# Designing a minibinder against RimM

Hydrophobic and charged groups lie close together at this site on RimM, a ribosome maturation factor from a Thermoleophilaceae bacterium. A binder has to cover the target's Leu128, Pro130, Ile132 and Phe152 while accommodating nearby acids, bases and backbone groups that are costly to bury without a partner. All complexes here are models, and the binding outcomes are predicted from them rather than measured.

Target sequence: MPTQGRLVTAGRVGRPHGLDGSFKVERPEHALTIGTAVEVAGIERLVERRAGTAERPLVRLDGVGDRAGAEALRGELLLVRDAEAPANQAKEWLAADLEGCLVAGLGRVRRVVGAPSCDLLELEDGTLVPMISDAVVSIDLAERRIEVDRRFLGLEEEPG

Starting binder: QRRIIRLEDIYDPRVRREIKRLIRPYRRFYKEVEDESIRRRLVELFAEEFDEILEVVRRARNR

The 63-residue binder has an N-terminal loop and two helices. Each round mutates the template, the best design so far, and is compared with it. Mutations carry forward only when a variant becomes the template.

## The hydrophobic face and its rim

Round 1 makes R2Q, L7Q and F46T, and computed binding goes down sharply. In the template, loop residue Leu7 rests on the target's Ile132 and Phe46 in helix 2 covers its Leu128, while Arg2 hardly engages. The variant cannot be placed reliably, plausibly because both hydrophobic contacts turn polar.

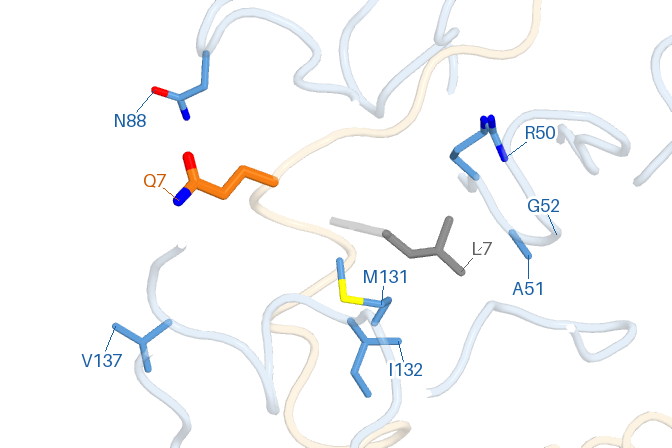
L7Q overlaid on the template's pose near the target's Met131 and Ile132, with the old side chain gray, the new one orange and target residues blue. Here and below, any dashes link polar atoms that lie close in one sampled model; the text goes by what most predictions agree on, which may be fewer bonds.

With K31L, R39I and A47L, round 2 comes out far behind in the prediction. The binder's Lys31 only grazes the target's Asp125, Ala47 skims its Ala115 and Leu120, and Arg39 has no lasting partner. No dependable complex emerges, and these faint contacts do not explain why.

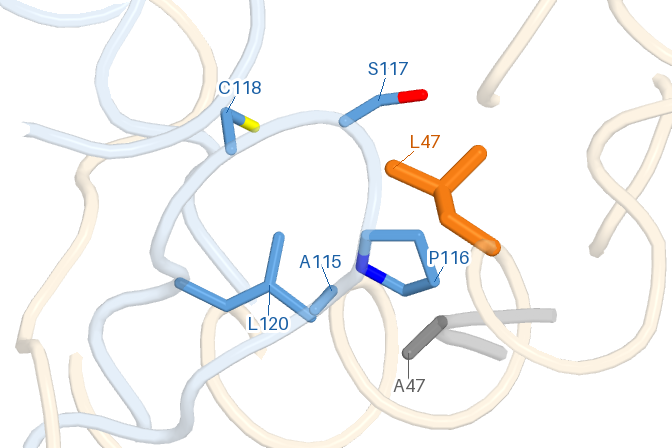
A47L overlaid on the template's pose beside the target's Ala115 and Leu120.

Round 3, K20I with L54F, ranks level with the template. Ile20 in helix 1 keeps the lysine's contact with the target's Phe152. In helix 2, Phe54 reaches beyond the target's Ser117 to Cys118 and Ile132, without a net predicted benefit.

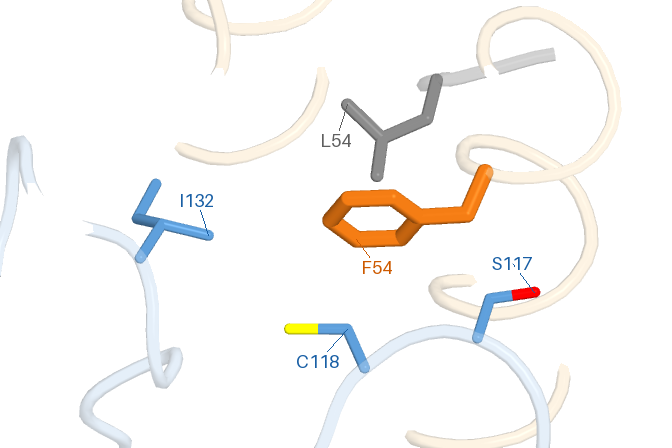
L54F with the target's Ser117, Cys118 and Ile132.

K20Y, R24M and L54Y together score below the template in round 4. The binder shifts, and its Tyr20 nearly loses the target's Phe152. Met24 and Tyr54 merely retain their predecessors' contacts with the target's Gly154 and Ser117, so the rings apparently find little to cover.

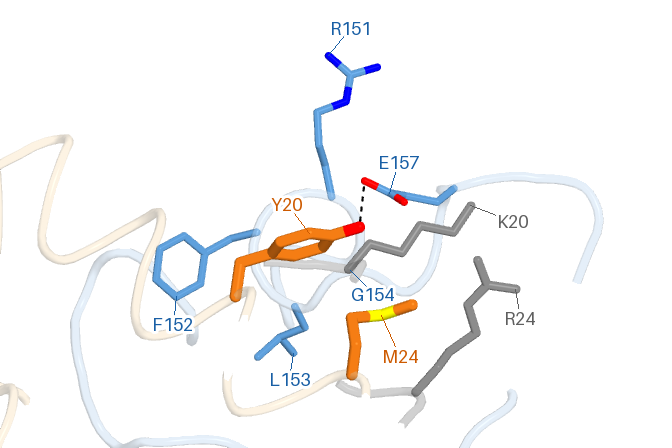
R24M and K20Y near the target's Phe152, Gly154 and Glu157.

Round 5 pairs L7P with F46Y and ranks lower. The binder's Pro7 adds the target's Trp93 and Met131 to the Ile132 contact, and Tyr46 adds its Leu120 to Leu128. Broader contact does not account for a lower rank, though proline may constrain the loop awkwardly.

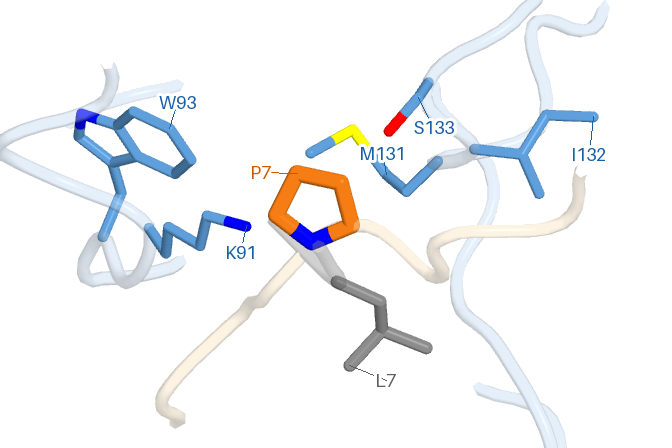
L7P by the target's Trp93, Met131 and Ile132, with the old binder overlaid on the new pose.

The prediction hardly moves for R16Y and I23F in round 6, both in helix 1. Tyr16 stays against the target's Phe152 but forfeits arginine's salt bridge to Asp134. As the pose shifts, Phe23 spreads from the target's Pro130 onto Leu128 and Leu153, perhaps offsetting that loss.

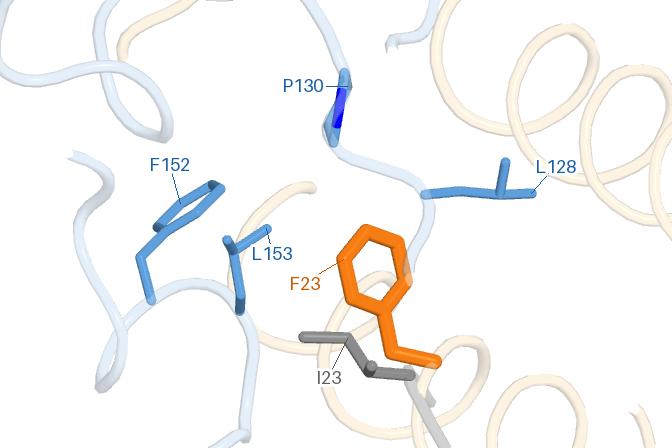
I23F among the target's Leu128, Pro130, Phe152 and Leu153.

## Helix 1 and the N-terminal loop

K31I and R61K, in round 7, are expected to hurt badly, and no reliable pose is found. The binder's Arg61 has no stable target contact and its replacement keeps the charge. Suspicion therefore falls on losing Lys31 near the target's Asp125, as in round 2, although that contact is faint.

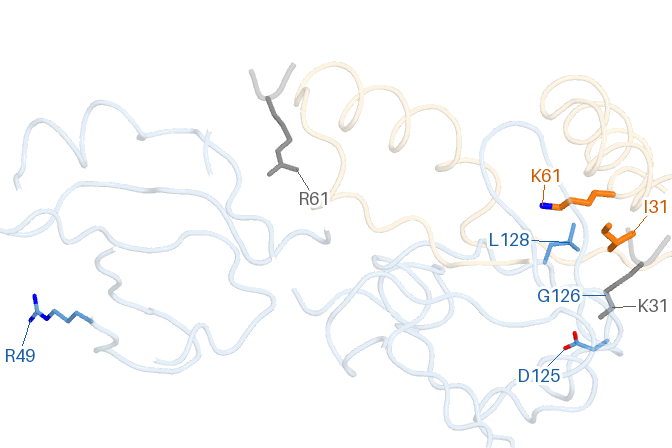
K31I and R61K, with the target's Arg49, Asp125, Gly126 and Leu128 drawn.

Round 8 introduces I4R and R27N and comes out far ahead in the prediction, becoming the template. The binder's Arg27 had formed a salt bridge with the target's Asp125 and a hydrogen bond to Thr127. The shorter Asn27 instead hydrogen-bonds to the backbone of the target's Leu128 and Leu153, a job suited to an amide that both donates and accepts. In the loop, Arg4 settles against the target's Glu92 and Leu94, which Ile4 only brushed.

The pose shifts too, letting the binder's Tyr26 and Arg28 bond to the backbone of the target's Gly126 and Gly154, respectively. A better-seated binder is a reasonable inference, but the credit cannot be divided between the mutations.

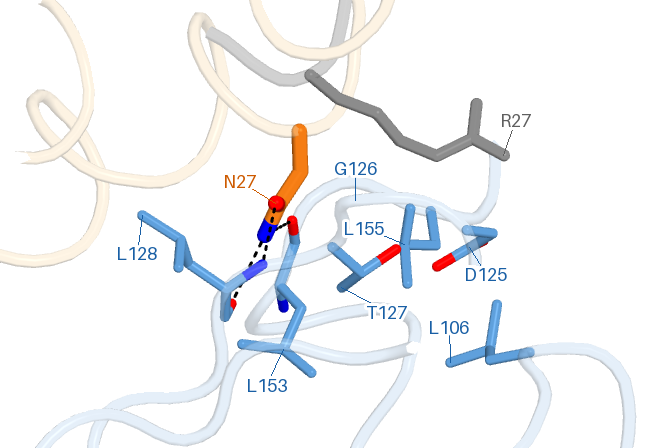
R27N with the target's Asp125, Thr127, Leu128 and Leu153.

Computed binding goes down in round 9, with Y11K, F46Y and R63I. In the binder's loop, Lys11 loses the tyrosine's contact with the target's Leu77, and Asp9 loses its salt bridge to the target's Lys91. Tyr46 retreats from the target's Leu120 and Leu128, while position 63 stays uninvolved. Any of these losses could contribute.

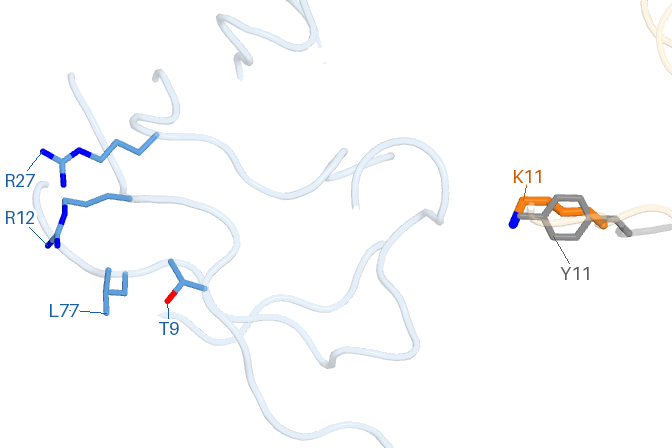
Y11K near the target's Arg12, Arg27 and Leu77.

Round 10 combines E8V, F46Y and F50L, scores above the template and replaces it. Val8 keeps the glutamate's contact with the target's Cys118 and its backbone hydrogen bonds to Met131 and Ser133. Removing a charge from this close-fitting spot may lower the cost of shedding water. In helix 2, Leu50 holds the target's Cys118 and Leu120 but releases Pro130, and Tyr46 only skims its Leu128. F46Y also appears in two lower-ranked variants, so its own value is uncertain.

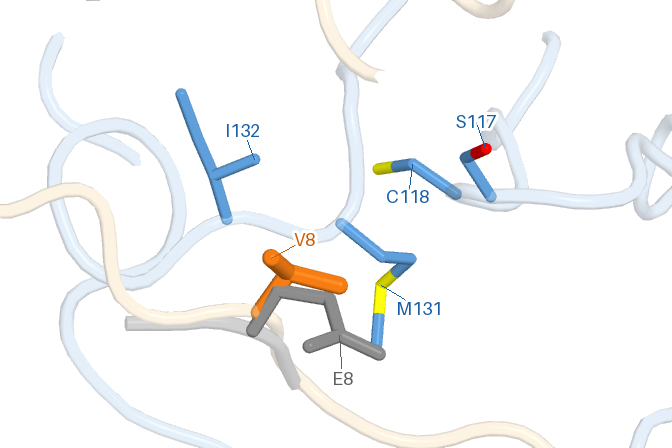
E8V beside the target's Cys118, Met131 and Ile132.

## The target's Trp93, Asp119 and Asp125

For I5L, R6F and K31N, round 11, the prediction falls far below the template. The loop's Leu5 reproduces isoleucine's contacts, and Phe6 is as loosely engaged as the arginine. The clear difference is at the binder's position 31. Lysine by now forms a salt bridge with the target's Asp125 and a hydrogen bond to Thr127, and the short, neutral asparagine keeps neither, making it the likeliest cause.

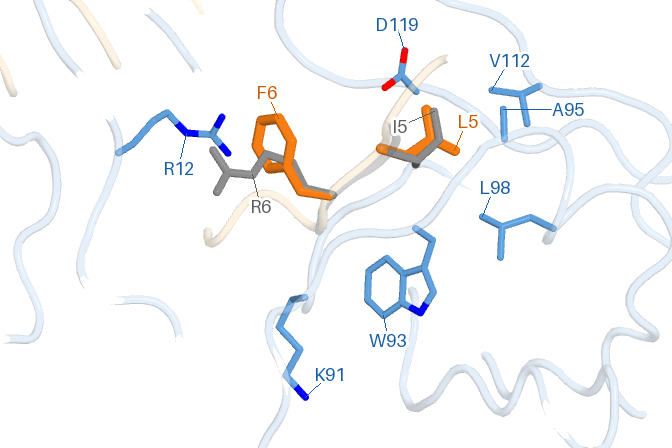
I5L and R6F near the target's Lys91, Trp93 and Val112, with the old binder overlaid on the new pose.

Round 12 tries I5T, I23E and R28Q and ranks lower. Thr5 trades isoleucine's contacts with the target's Ala95, Leu98, Val112 and Met131 for a hydrogen bond to Asp119. Glu23 leaves the target's Leu128 and puts a charge against its hydrophobic Pro130 and Leu153, probably a poor match. Gln28 loses arginine's bond to the backbone of the target's Gly154, and the binder's Arg24 also gives up backbone bonds nearby.

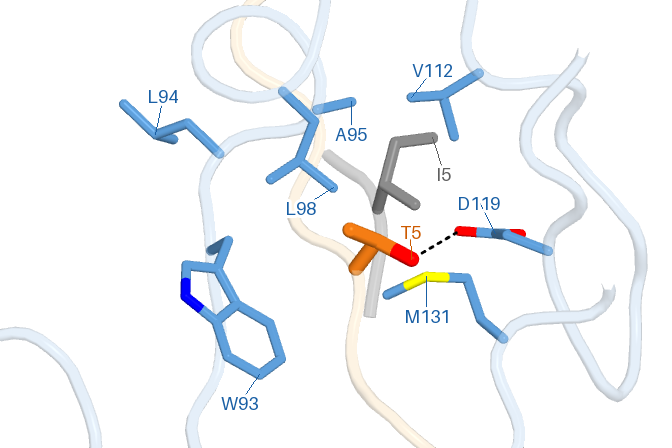
I5T with the target's Trp93, Val112 and Asp119.

I5T, I23T and R39Y are expected to help in round 13, and this variant becomes the template. Thr5 again bonds to the target's Asp119, while the small, neutral Thr23 moves off its Leu128 and Pro130 to touch Leu153. In helix 2, Arg39 had paired with the target's Glu122 but sat close to its positive Arg110. Tyr39 lies against the target's Glu122 and bonds to the Gly126 backbone, and the binder's Arg40 takes over both the salt bridge and the like-charge neighbor. Since round 12 shares I5T, the opposite outcomes point to positions 23, 28 and 39.

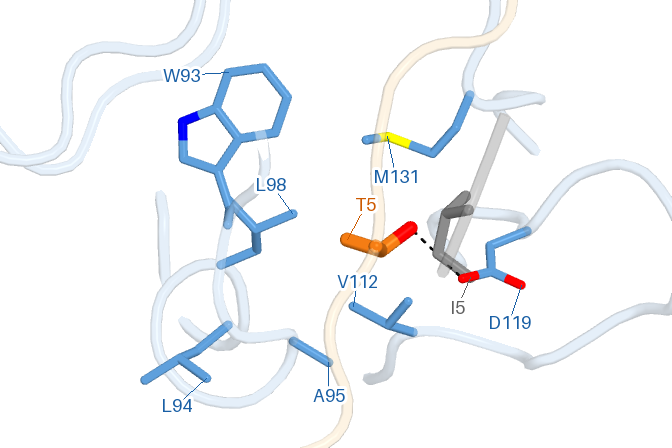
I5T between the target's Ala95, Asp119 and Met131.

Round 14, with T5I, K31E and L50M, comes out behind in the prediction. Ile5 regains its hydrophobic contacts but loses the bond to the target's Asp119, and Met50 swaps the target's Cys118 for Pro130. Glu31 disengages entirely, as might be expected of an acid replacing the lysine paired with the target's Asp125.

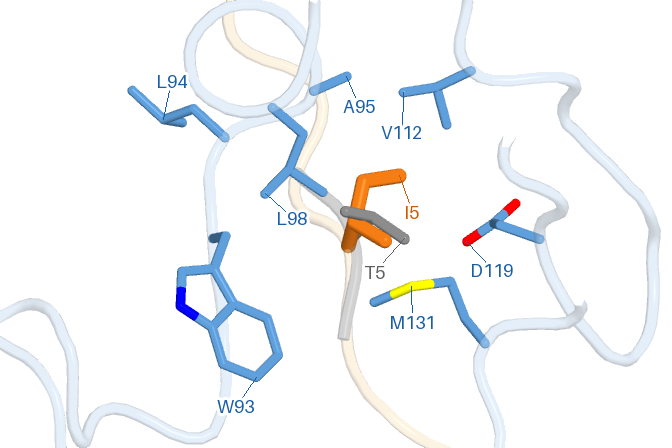
T5I near the target's Leu98, Val112 and Asp119, with the old binder overlaid on the new pose.

## Along the loop and helix 2

Q1S, D9E and E36P leave computed binding about unchanged in round 15. The longer Glu9 keeps a hydrogen bond to the target's Ser133 but drops the one to Asn88. The binder's Ser1 makes only glancing contact, and its position 36 has no steady partner before or after.

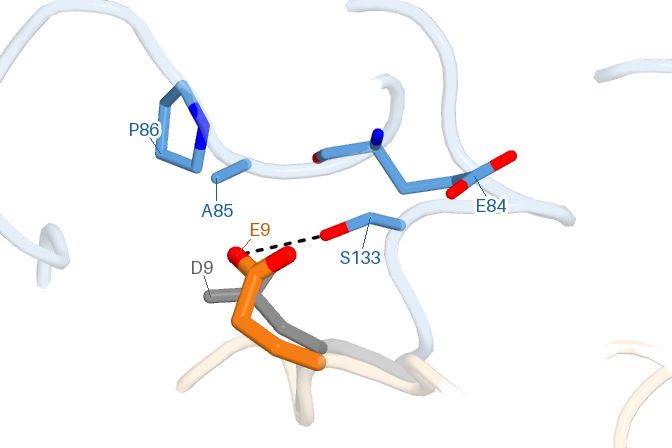
D9E near the target's Pro86 and Ser133, with the old binder overlaid on the new pose.

Round 16 makes R4I, T5V and Y11H and ranks alongside the template. The binder's position 4 moves from the target's Leu94 to Leu77 and Glu92, and His11 loses an already faint contact. Val5 exchanges the hydrogen bond to the target's Asp119 for hydrophobic contacts but stays backbone-bonded to Trp93. That backbone bond may matter more than the choice of side chain.

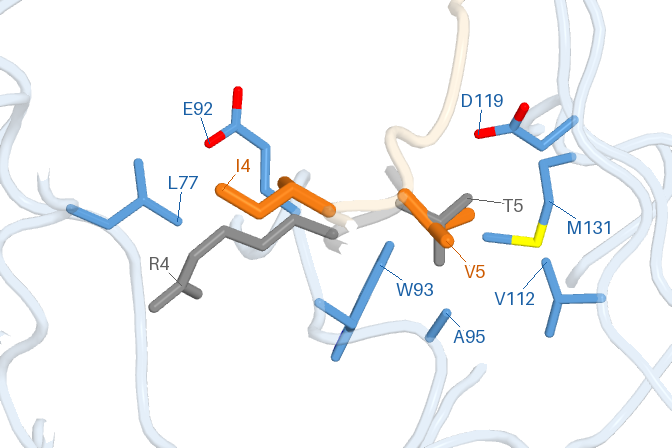
T5V and R4I by the target's Leu77, Glu92, Trp93 and Asp119, with the old binder overlaid on the new pose.

L7K and L54A are expected to hurt in round 17. Lys7 gains hydrogen bonds to the target's backbone, but carries a charge into the hydrophobic niche that leucine filled between the target's Trp93, Met131, Ile132 and Val136. Ala54 nearly loses the target's Ser117, and the binder's Val8 leaves its Cys118 contact. Either charge burial or thinner coverage could be responsible.

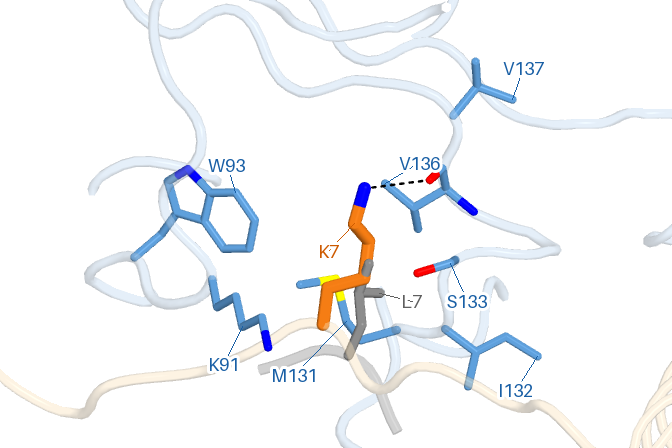
L7K among the target's Trp93, Met131, Ile132 and Val136.

With R2P and A47I, round 18 scores neither above nor below the template. Pro2 firms up a marginal contact with the target's Leu94, and Ile47 does likewise with its Ala115 and Leu120. The binder's Val43 meanwhile loses the target's Val113, possibly canceling the gain.

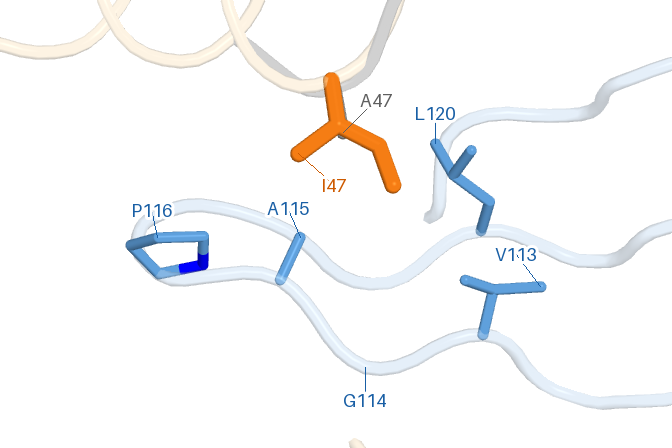
A47I beside the target's Val113, Ala115 and Leu120, with the old binder overlaid on the new pose.

Round 19, Q1S with R3L, is a draw in the prediction. Leu3 gives up arginine's salt bridge to the target's Asp119 and its bond to the Val112 backbone. It leans on the target's Ala95 and Val112 instead and keeps the backbone pairing with Ala95, apparently an even trade. The binder's Ser1 remains peripheral.

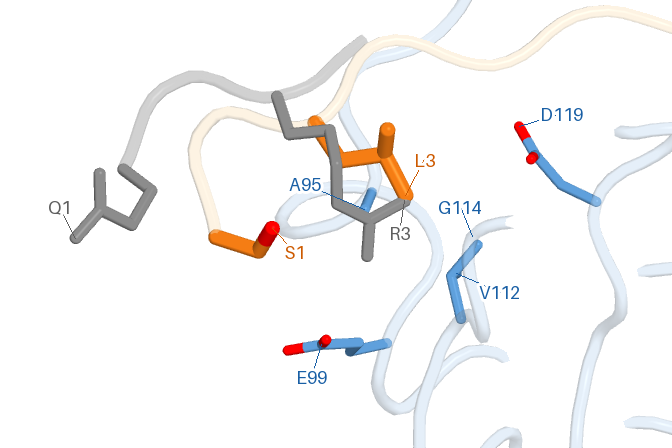
R3L and Q1S near the target's Ala95, Val112 and Asp119.

## The interface as a whole

The best design is the round 13 template, which carries I4R, I5T, E8V, I23T, R27N, R39Y, F46Y and F50L. It ranks far above the start in predicted binding, with a confidently modeled interface.

Final binder: QRRRTRLVDIYDPRVRREIKRLTRPYNRFYKEVEDESIYRRLVELYAEELDEILEVVRRARNR

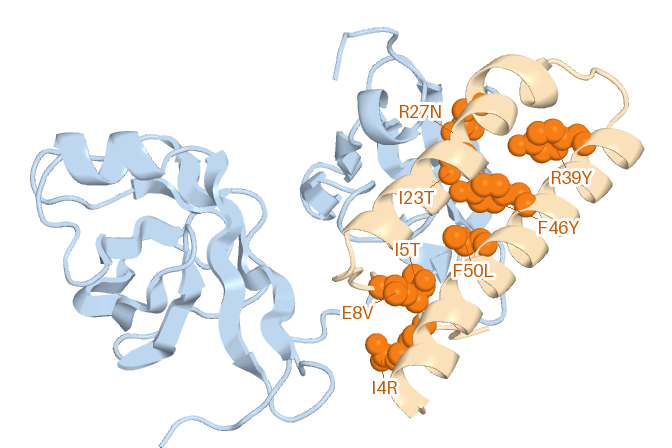
The whole final complex, with the target pale blue, the binder pale orange and side chains that differ from the start as orange spheres.

Mutations always come in groups here, so preferences at single positions are inferences. The predictions favor a loop that pairs with the target's backbone: binder position 3 with Ala95, 5 with Trp93, and 8 with Met131 and Ser133. They favor leucine at 7, a compact nonpolar residue at 8 and a small branched one, threonine or valine, at 5.

In helix 1, they favor Asn27 bonding to the backbone of the target's Leu128 and Leu153, a neutral residue at 23, and positive side chains at 28 and 31 for the target's Glu157 and Asp125. The binder's Arg16, Ile19 and Lys20 cover the target's Phe152. In helix 2, the favored design sets Tyr39 against the target's Glu122 and Gly126, Val43 and Tyr46 over its Leu128, and Leu50 and Leu54 by its Cys118 and Ser117.

The clearest thing to avoid is replacing the binder's Lys31, since every variant that does so ranks lower. The predictions also argue against charge at binder positions 7 and 23, and offer little reward for simply adding hydrophobic bulk at the rim.